# Minibinder variants against an Enterococcus VRR-NUC domain protein

The target is a VRR-NUC domain-containing protein from Enterococcus.

Target sequence: MNELDLQKQIRNSLKVIGHDCWKVDTGPVKRASHKQMNIEKGFPDLFGFRKDDKRIFFIEIKMPKGKLKQEQKEFLLDKNRKGCLNGVARNLVEAIEIIQGTRTIENELEEEK

Starting binder: NEGEYDAYDERSLKDYQKMLKEVKEIKKTTEDKIFKETTKEIISIIKKWISILEEMKKKEEQQ

Predicted starting complex, target first:
Amino acid sequence: MNELDLQKQIRNSLKVIGHDCWKVDTGPVKRASHKQMNIEKGFPDLFGFRKDDKRIFFIEIKMPKGKLKQEQKEFLLDKNRKGCLNGVARNLVEAIEIIQGTRTIENELEEEK
Amino acid sequence: NEGEYDAYDERSLKDYQKMLKEVKEIKKTTEDKIFKETTKEIISIIKKWISILEEMKKKEEQQ
């Protein structure tokens, strides 16, 4: 399974559970804005609203070896400070942990040490 | 061979337009001030993405 398939699988599973969840693909926007580099850097692969309370979540999907870019770290840290649910998921279980509030961007950064 | 996707993608524009509409609806019912402001930021970002794709569409129609 590649990263795009994993993104789709997780997005679909979260939607089946009842969350509002969108997969974000900025590739077309980046190509169209070739001259301008000010599109929102570090926006994660998935975002949405938790079904019961509409708490905002942001999820970056990575393969096991995948590392966060600095702009991805900065985005997720900013949203964490604002009380959003956010983190990095390498499988569906980790995505669910982010939605539940038990996995965060801070956990990801501690593990990188 | 797969085709090249260097030009704007019409499906992507429709997808972002639908996303914008849906997120705006959720914002209407968001009571938490910080989450409402964060949702407003997301809406602004999506609008910027749509504007970029719409400008590219116009450039292609002129060519």
């Amino acid at each position: 399974m590649n990263e795009l398939d994993l993104q789709k699988q997780i997005r679909n599973s979260l939607k089946v559970i009842g969350h509002d969840c969108w997969k974000v693909d900025t590739g077309p926007v980046k190509r169209a804005s070739h001259k301008q580099m000010n599109i929102e850097k570090g926006f994660p692969d998935l975002f949405g609203f938790r079904k019961d309370d509409k708490r905002i979540f942001f999820i970056e999907i990575k393969m096991p070896k995948g590392k966060l870019k600095q702009e991805q770290k900065e985005f997720l840290l900013d949203k964490n400070r604002k009380g959003c649910l956010n983190g990095v998921a390498r499988n569906l279980v980790e995505a669910i942990e982010i939605i539940q509030g038990t996995r965060t961007i801070e956990n990801e950064l501690e593990e990188e040490k | 061979n797969e085709g090249e996707y260097d030009a704007y993608d019409e499906r992507s524009l429709k997808d972002y337009q639908k996303m914008l509409k849906e997120v705006k609806e959720i914002k209407k019912t968001t009571e938490d001030k910080i989450f409402k402001e964060t949702t407003k930021e997301i809406i602004s970002i999506i609008k910027k993405w749509i504007s970029i794709l719409e400008e590219m569409k116009k450039k292609e129609e002129q060519q």

All structures and binding outcomes described here are computational predictions, and none has been measured.

Mutant 1. The binder takes I46W and W49T in its second helix. I46 only grazes target F47, while W49 lies against target V24, T26, V29 and F43. The mutant ranks far worse than the start, which remains the current lead. No reliable bound arrangement is predicted. Removing a large ring from a mostly nonpolar patch and adding bulk a turn away could each be damaging, but their effects cannot be separated.

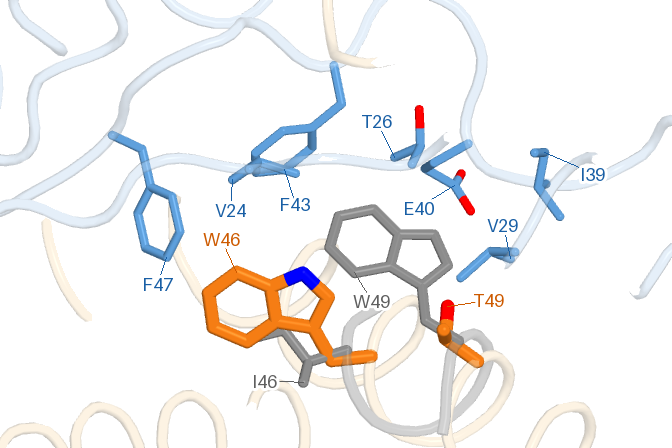
W49T and I46W overlaid on the starting pose, with old side chains gray, new ones orange, and target V24, T26, V29, F43 and F47 among the blue residues. The close-ups each come from a single predicted structure, whose polar contacts are dashed; some don't hold up in repeat predictions, and the text doesn't count them.

Mutant 2. D6E lengthens an acidic side chain in the binder's opening loop, where D6 brushes target R31. Predicted affinity is essentially unchanged, and the substitution is dropped. E6 finds no lasting partner, so the extra reach appears to offer nothing.

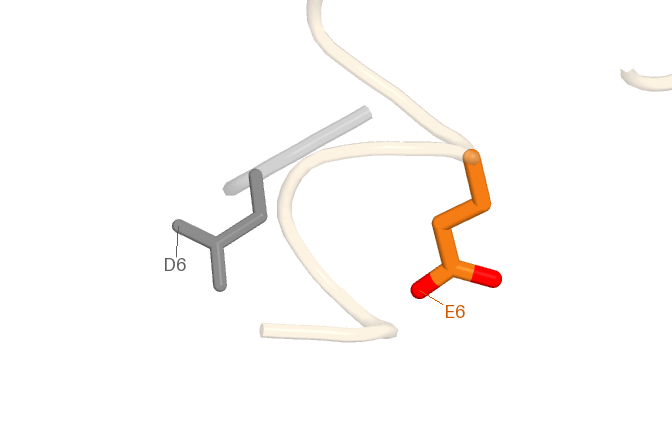
D6E, with the earlier binder overlaid on the new pose and no target residue near enough to draw.

Mutant 3. I46M and L53F alter the binder's second helix, where I46 lightly meets target F47 and L53 rests on target P28 and V29. The calculation disfavors the pair, and neither is kept. M46 sits more fully against F47, and F53 retains both of leucine's partners. These contacts do not explain the decline, though either side chain may fit its space less well.

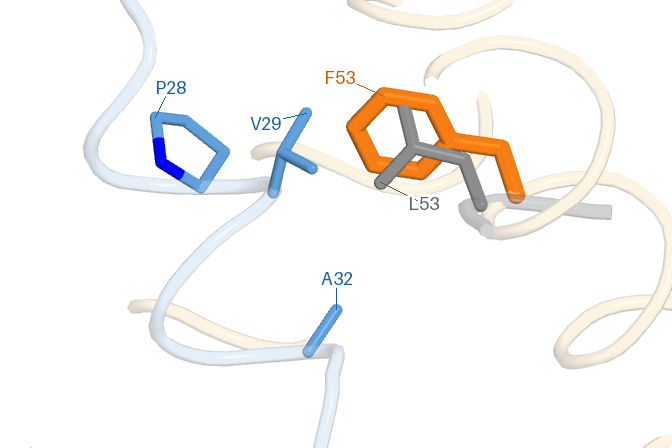
L53F beside target P28, V29 and A32.

Mutant 4. Y5S shrinks a binder loop residue that skims target R31, and I26K puts a charge in the first helix, where I26 leans on target D20 and F49. The mutant ranks level with the current lead and is set aside. S5 has no stable contact. K26 keeps both neighbors and forms a salt bridge with D20, but it also approaches target K54, so attraction and repulsion may cancel.

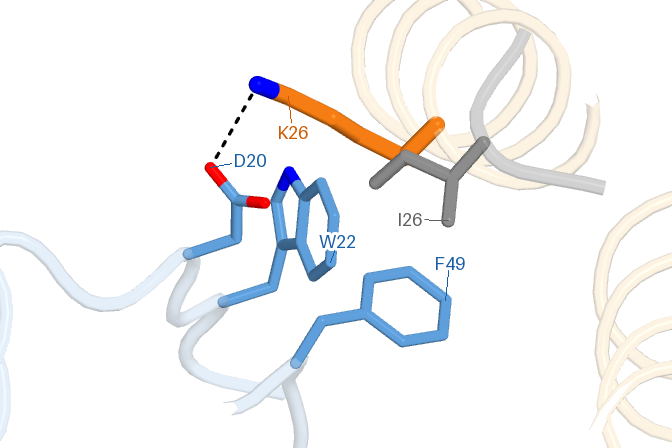
I26K with target D20, W22 and F49.

Mutant 5. T39D and L53D add two acids to the binder's second helix. T39 has marginal contact with target F49 and I56, and L53 covers target P28 and V29. Predicted affinity is far lower, so the start stays in place. The binder shifts, D39 holds no partner, and D53 trades nonpolar contacts for a salt bridge with target R31. That bridge probably cannot repay the cost of bringing charges near hydrophobic surfaces, although neither substitution is tested alone.

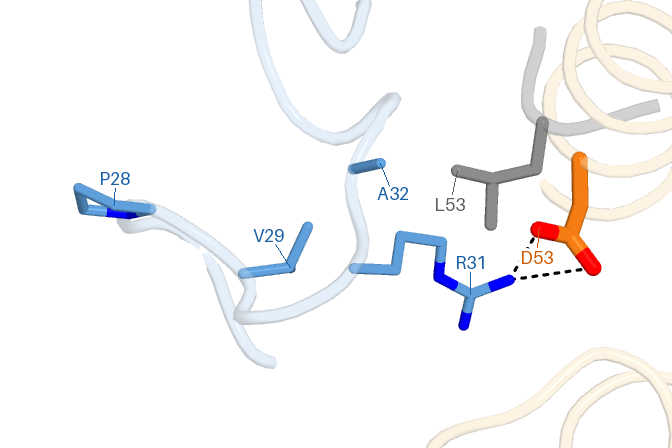
L53D near target P28, V29, R31 and A32.

Mutant 6. I45L changes the branching of a second-helix binder residue that lies against target E40 and F43. The ranking hardly moves, and I45 is retained. Leucine meets the same two residues, suggesting that this site tolerates either shape. Nearby, binder E41 loses both a salt bridge to target K82 and an unfavorable approach to target D78.

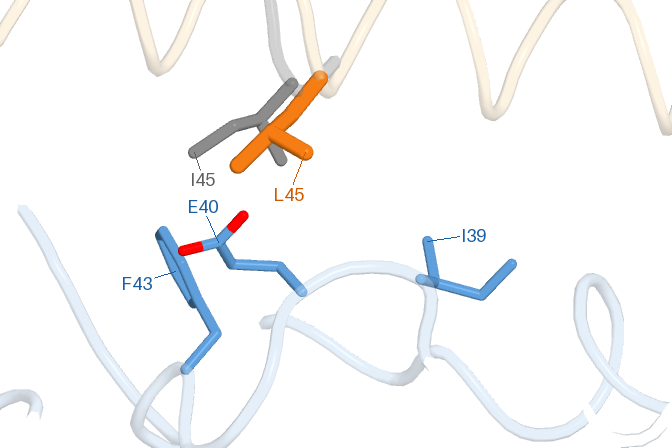
I45L next to target I39, E40 and F43.

Mutant 7. T38V replaces a hydroxyl with a methyl group in the binder's second helix, where T38 contacts target I56 and K79. This mutant ranks better and becomes the current lead. V38 keeps those contacts and also reaches target F58 and C84. The gain belongs to this one substitution, most likely because a fully nonpolar side chain of similar size suits the largely hydrophobic surroundings.

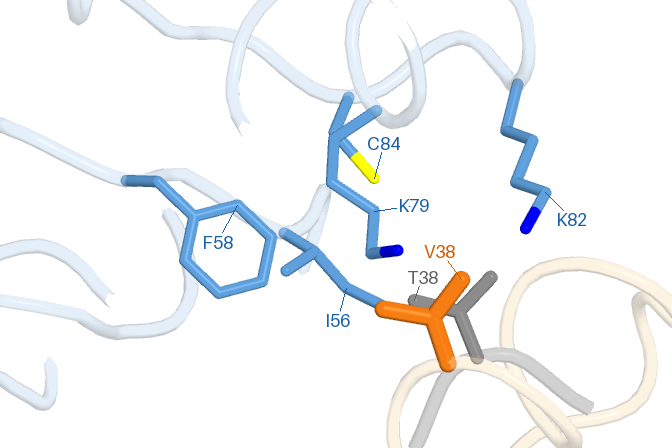
T38V among target I56, F58, K79, K82 and C84.

Mutant 8. E4R reverses a charge in the binder's opening loop, where E4 forms a salt bridge with target K30. The calculation shows no real preference, and the current lead stands. R4 makes no persistent contact. The lost bridge seems to be worth little, as is common for ion pairs on exposed loops.

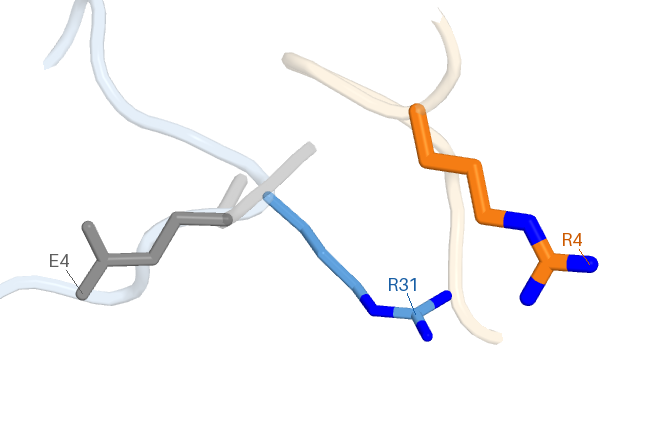
E4R and target R31, with the earlier binder overlaid on the new pose.

Mutant 9. Y5F is combined with F35Q. Binder Y5 skims target G27, P28 and R31, while F35, early in the second helix, rests against target R55, I56 and G83. Predicted affinity stays about the same, and neither substitution is carried forward. In a shifted pose, F5 grazes only R31. Q35 still contacts R55 and I56, and it hydrogen bonds to the backbone of target K54 and I56. These polar bonds may compensate for the missing ring.

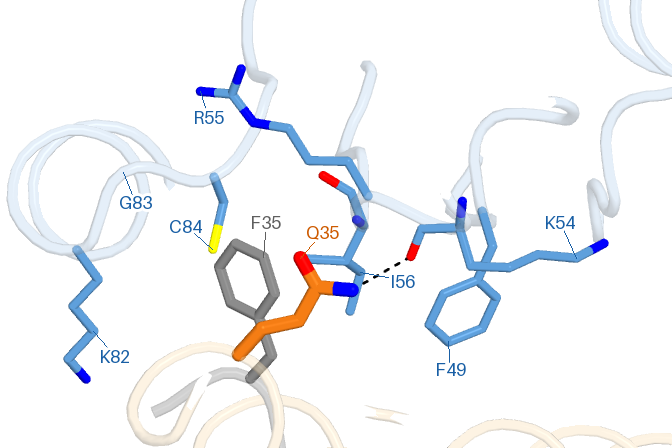
F35Q with target residues including K54, R55, I56 and G83.

Mutant 10. N1I changes the binder's first residue, which has no regular partner, and I46P changes the second-helix residue that brushes target F47. The result ranks far lower than the current lead and is discarded. Neither new residue holds a contact, and the binder moves, parting its V23 from target W22 and its I45 from target E40. Proline is the likelier culprit because it interrupts a helix's backbone hydrogen bonding.

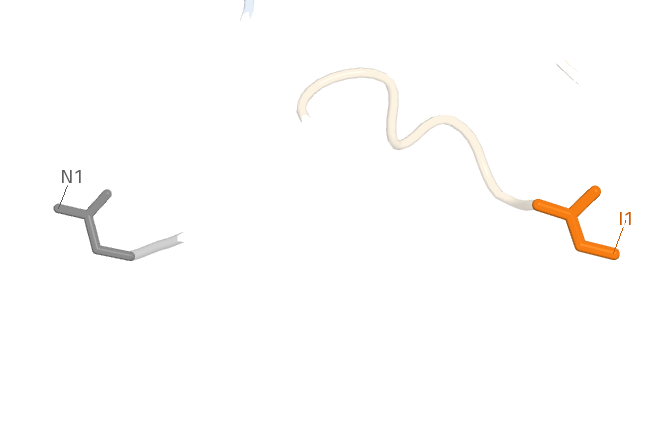
N1I, with the earlier binder overlaid on the new pose and no target residue within drawing range.

Mutant 11. F35T and I45N make two positions in the binder's second helix polar. F35 lies on target R55, I56 and G83, and I45 on target E40 and F43. The calculation favors this mutant, which becomes the current lead with V38 retained. T35 contacts target F49 and I56 and hydrogen bonds to the backbone of K54 and I56, while N45 keeps only E40. The pose shifts, bringing binder Y8 onto target P28 and binder D32 into a salt bridge with target R55. Glutamine bonds to the same backbone without a gain in mutant 9, so threonine's compact shape, the new pose or N45 may make the difference.

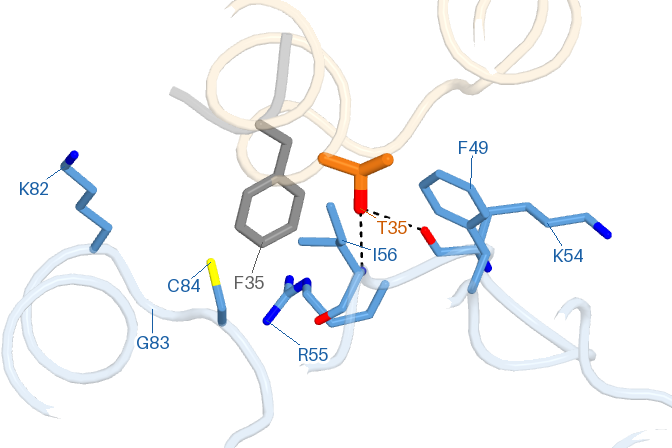
F35T with target residues including F49, K54, R55 and I56.

Mutant 12. Y8E swaps a ring for an acid in the binder's first helix, where Y8 now rests on target P28. The substitution is expected neither to help nor to hurt, and Y8 stays. E8 has no steady partner, but binder D9 gains a salt bridge with target R31. Either that offsets the loss or the ring contributes little.

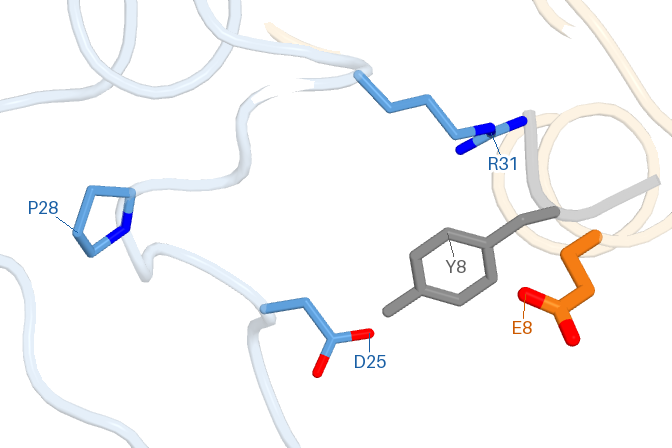
Y8E near target D25, P28 and R31.

Mutant 13. I26V and K48Y change one residue in each binder helix. I26 touches target D20 and F49, and K48 forms a salt bridge with target E40. The mutant ranks about even with the current lead and is not adopted. V26 keeps only F49, Y48 settles against target I39, and binder E41 comes near the like-charged target E40. Both positions appear tolerant, though opposing effects could be hidden.

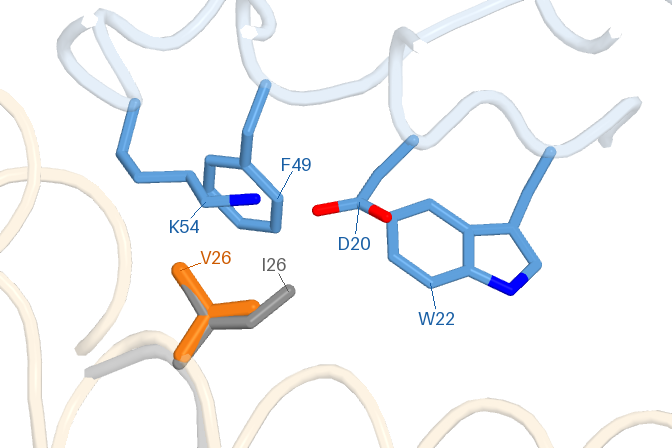
I26V beside target D20, W22, F49 and K54.

Mutant 14. D9A removes an acid from the binder's first helix, and E41D shortens one in the second. D9 grazes target P28, while E41 pairs with target K79 and K82 but lies close to the acidic D78. Predicted affinity is higher, and both substitutions enter the current lead. D41 keeps the K82 bridge and avoids D78. A9 lightly touches target P28 and R31, binder D6 gains a salt bridge with R31, and binder Y8 meets target D25. Reduced repulsion or better seating around the start of the first helix could account for the gain.

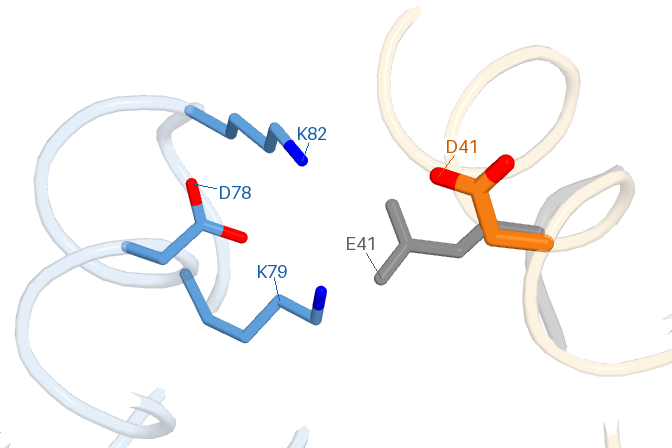
E41D with target D78, K79 and K82.

Mutant 15. D32S alters the loop between the binder's helices, and I42M the second helix. D32 forms a salt bridge with target R55 while close to target D53, and I42 nestles against target F43, F47 and F58. The pair is strongly disfavored by the calculation and is dropped. S32 merely brushes D53, M42 loses F58, and binder I34, T35 and V38 lose contact with target R55, I56 and K82, respectively. The missing bridge, a poorer fit against the aromatic cluster, or both may loosen this stretch.

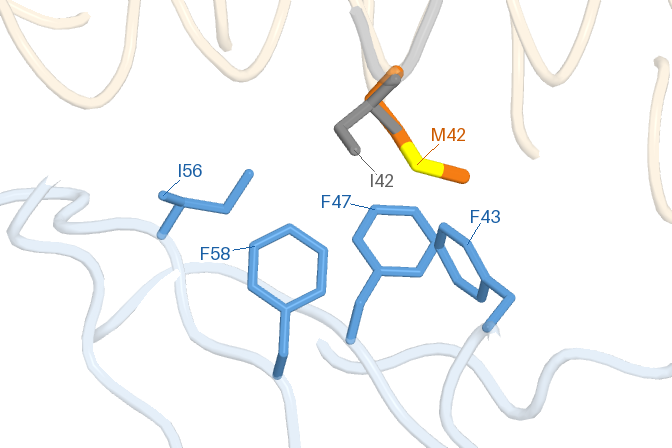
I42M among target F43, F47, I56 and F58.

Mutant 16. D41G removes the second-helix side chain that links the binder to target K82. Predicted affinity holds roughly steady, and D41 is kept. G41 has no lasting contact, while binder E2 picks up one with target H34. The K82 bridge therefore looks dispensable, which suggests that any benefit from E41D comes from removing the glutamate.

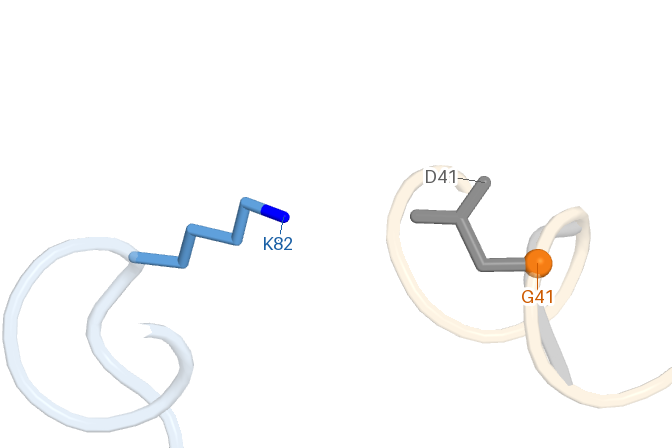
D41G beside target K82.

Mutant 17. T35I and I52L lie far apart on the binder's second helix. T35 touches target F49 and I56 and bonds to the backbone of K54 and I56, while I52 rests on target V29. The mutant ranks much worse, leaving the current lead unchanged. I35 retains only its nonpolar contact with I56. L52 adds target S33 and I39, but binder D6, Y8 and Y16 lose contacts elsewhere. Isoleucine offers neither the hydrogen bonds of threonine and glutamine nor the broad face of phenylalanine, a plausible cause, though L52 may share the blame.

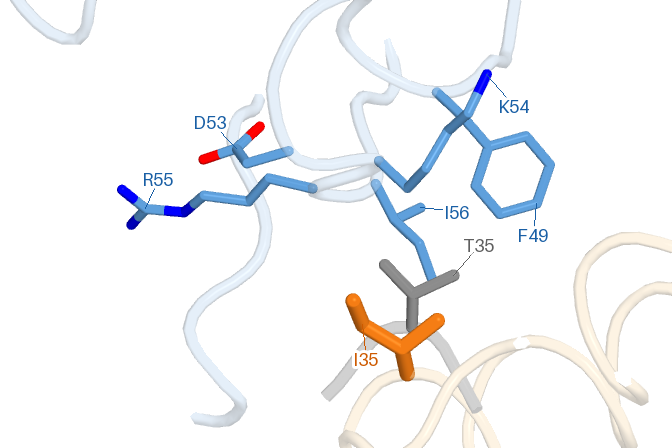
T35I with target F49, D53, K54, R55 and I56.

Mutant 18. Y16R is paired with K59H. In the binder's first helix, Y16 hydrogen bonds to the backbone of target D25 and lies against target V29, whereas K59 in the second helix has no settled partner. The substitutions are expected to hurt and are not kept. R16 preserves the hydrogen bond but loses V29, and H59 stays free. Binder W49 also parts from target F43, and binder D6 from target R31. The tyrosine ring probably helps organize this region.

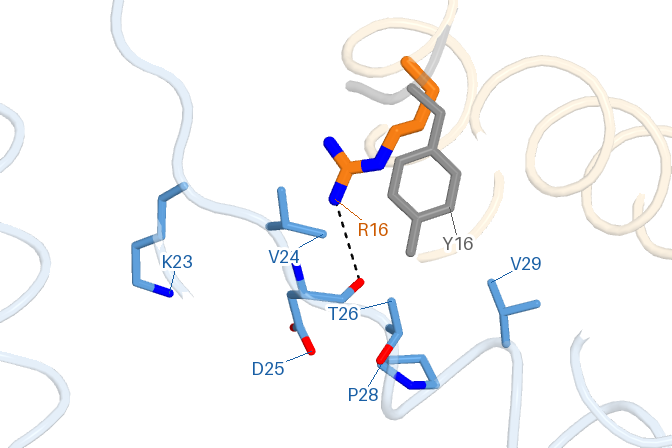
Y16R with target residues including V24, D25, T26 and V29.

Mutant 19. S12A removes a hydroxyl from the binder's first helix, where S12 sits against target P28. The ranking is about the same, and the current lead is retained. A12 makes the same contact, so a small side chain seems sufficient with or without the hydroxyl.

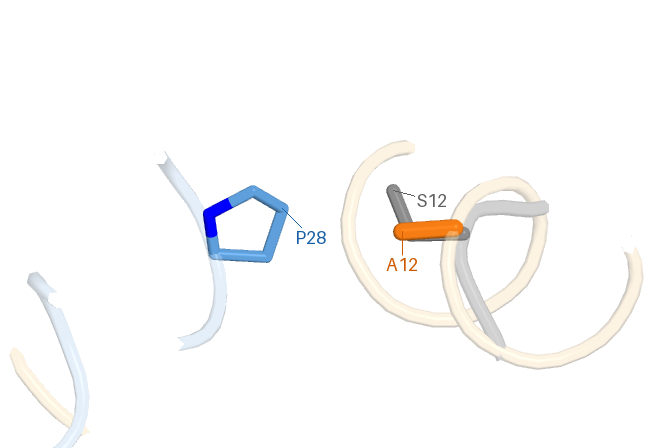
S12A next to target P28.

The best design overall is mutant 14, which carries D9A, F35T, T38V, E41D and I45N. It ranks far better than the start, and its interface is predicted with confidence.

Final binder: NEGEYDAYAERSLKDYQKMLKEVKEIKKTTEDKITKEVTKDIISNIKKWISILEEMKKKEEQQ

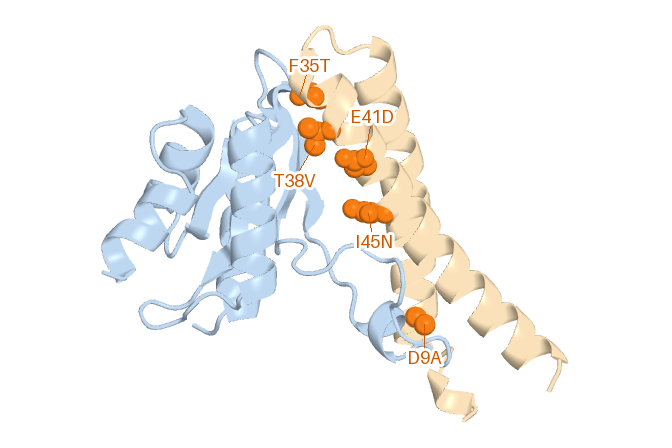
The whole final complex, with the target pale blue, the binder pale orange and side chains that differ from the start as orange spheres.

The predictions favor a binder with a nonpolar face spread across both helices. The clearest preference is for valine over threonine at binder position 38, against target I56, F58 and C84. Binder I42 meets the target's cluster of F43, F47 and F58, while binder Y16, W49 and L53 surround target V29. Mutants replacing any of these four rank lower, though always with a second substitution present, so the safer choice is aromatic at 16 and 49 and branched aliphatic at 42 and 53. Binder M19, E22 and V23 cover target W22, but their preferences are untested.

Among polar residues, the calculation favors binder T35, which reaches the backbone of target K54 and I56, in combination with N45. Binder D32 opposite target R55 may also be worth keeping, and A9 with D41 is favored as a pair. Several other salt bridges come and go with little effect, and binder positions 4, 5, 6, 8, 12, 26 and 48 tolerate the alternatives tried. The predictions argue against mutants that put acids at binder positions 39 and 53, proline within the second helix, or isoleucine at 35 together with leucine at 52, and against those that give up the rings at 16 or 49.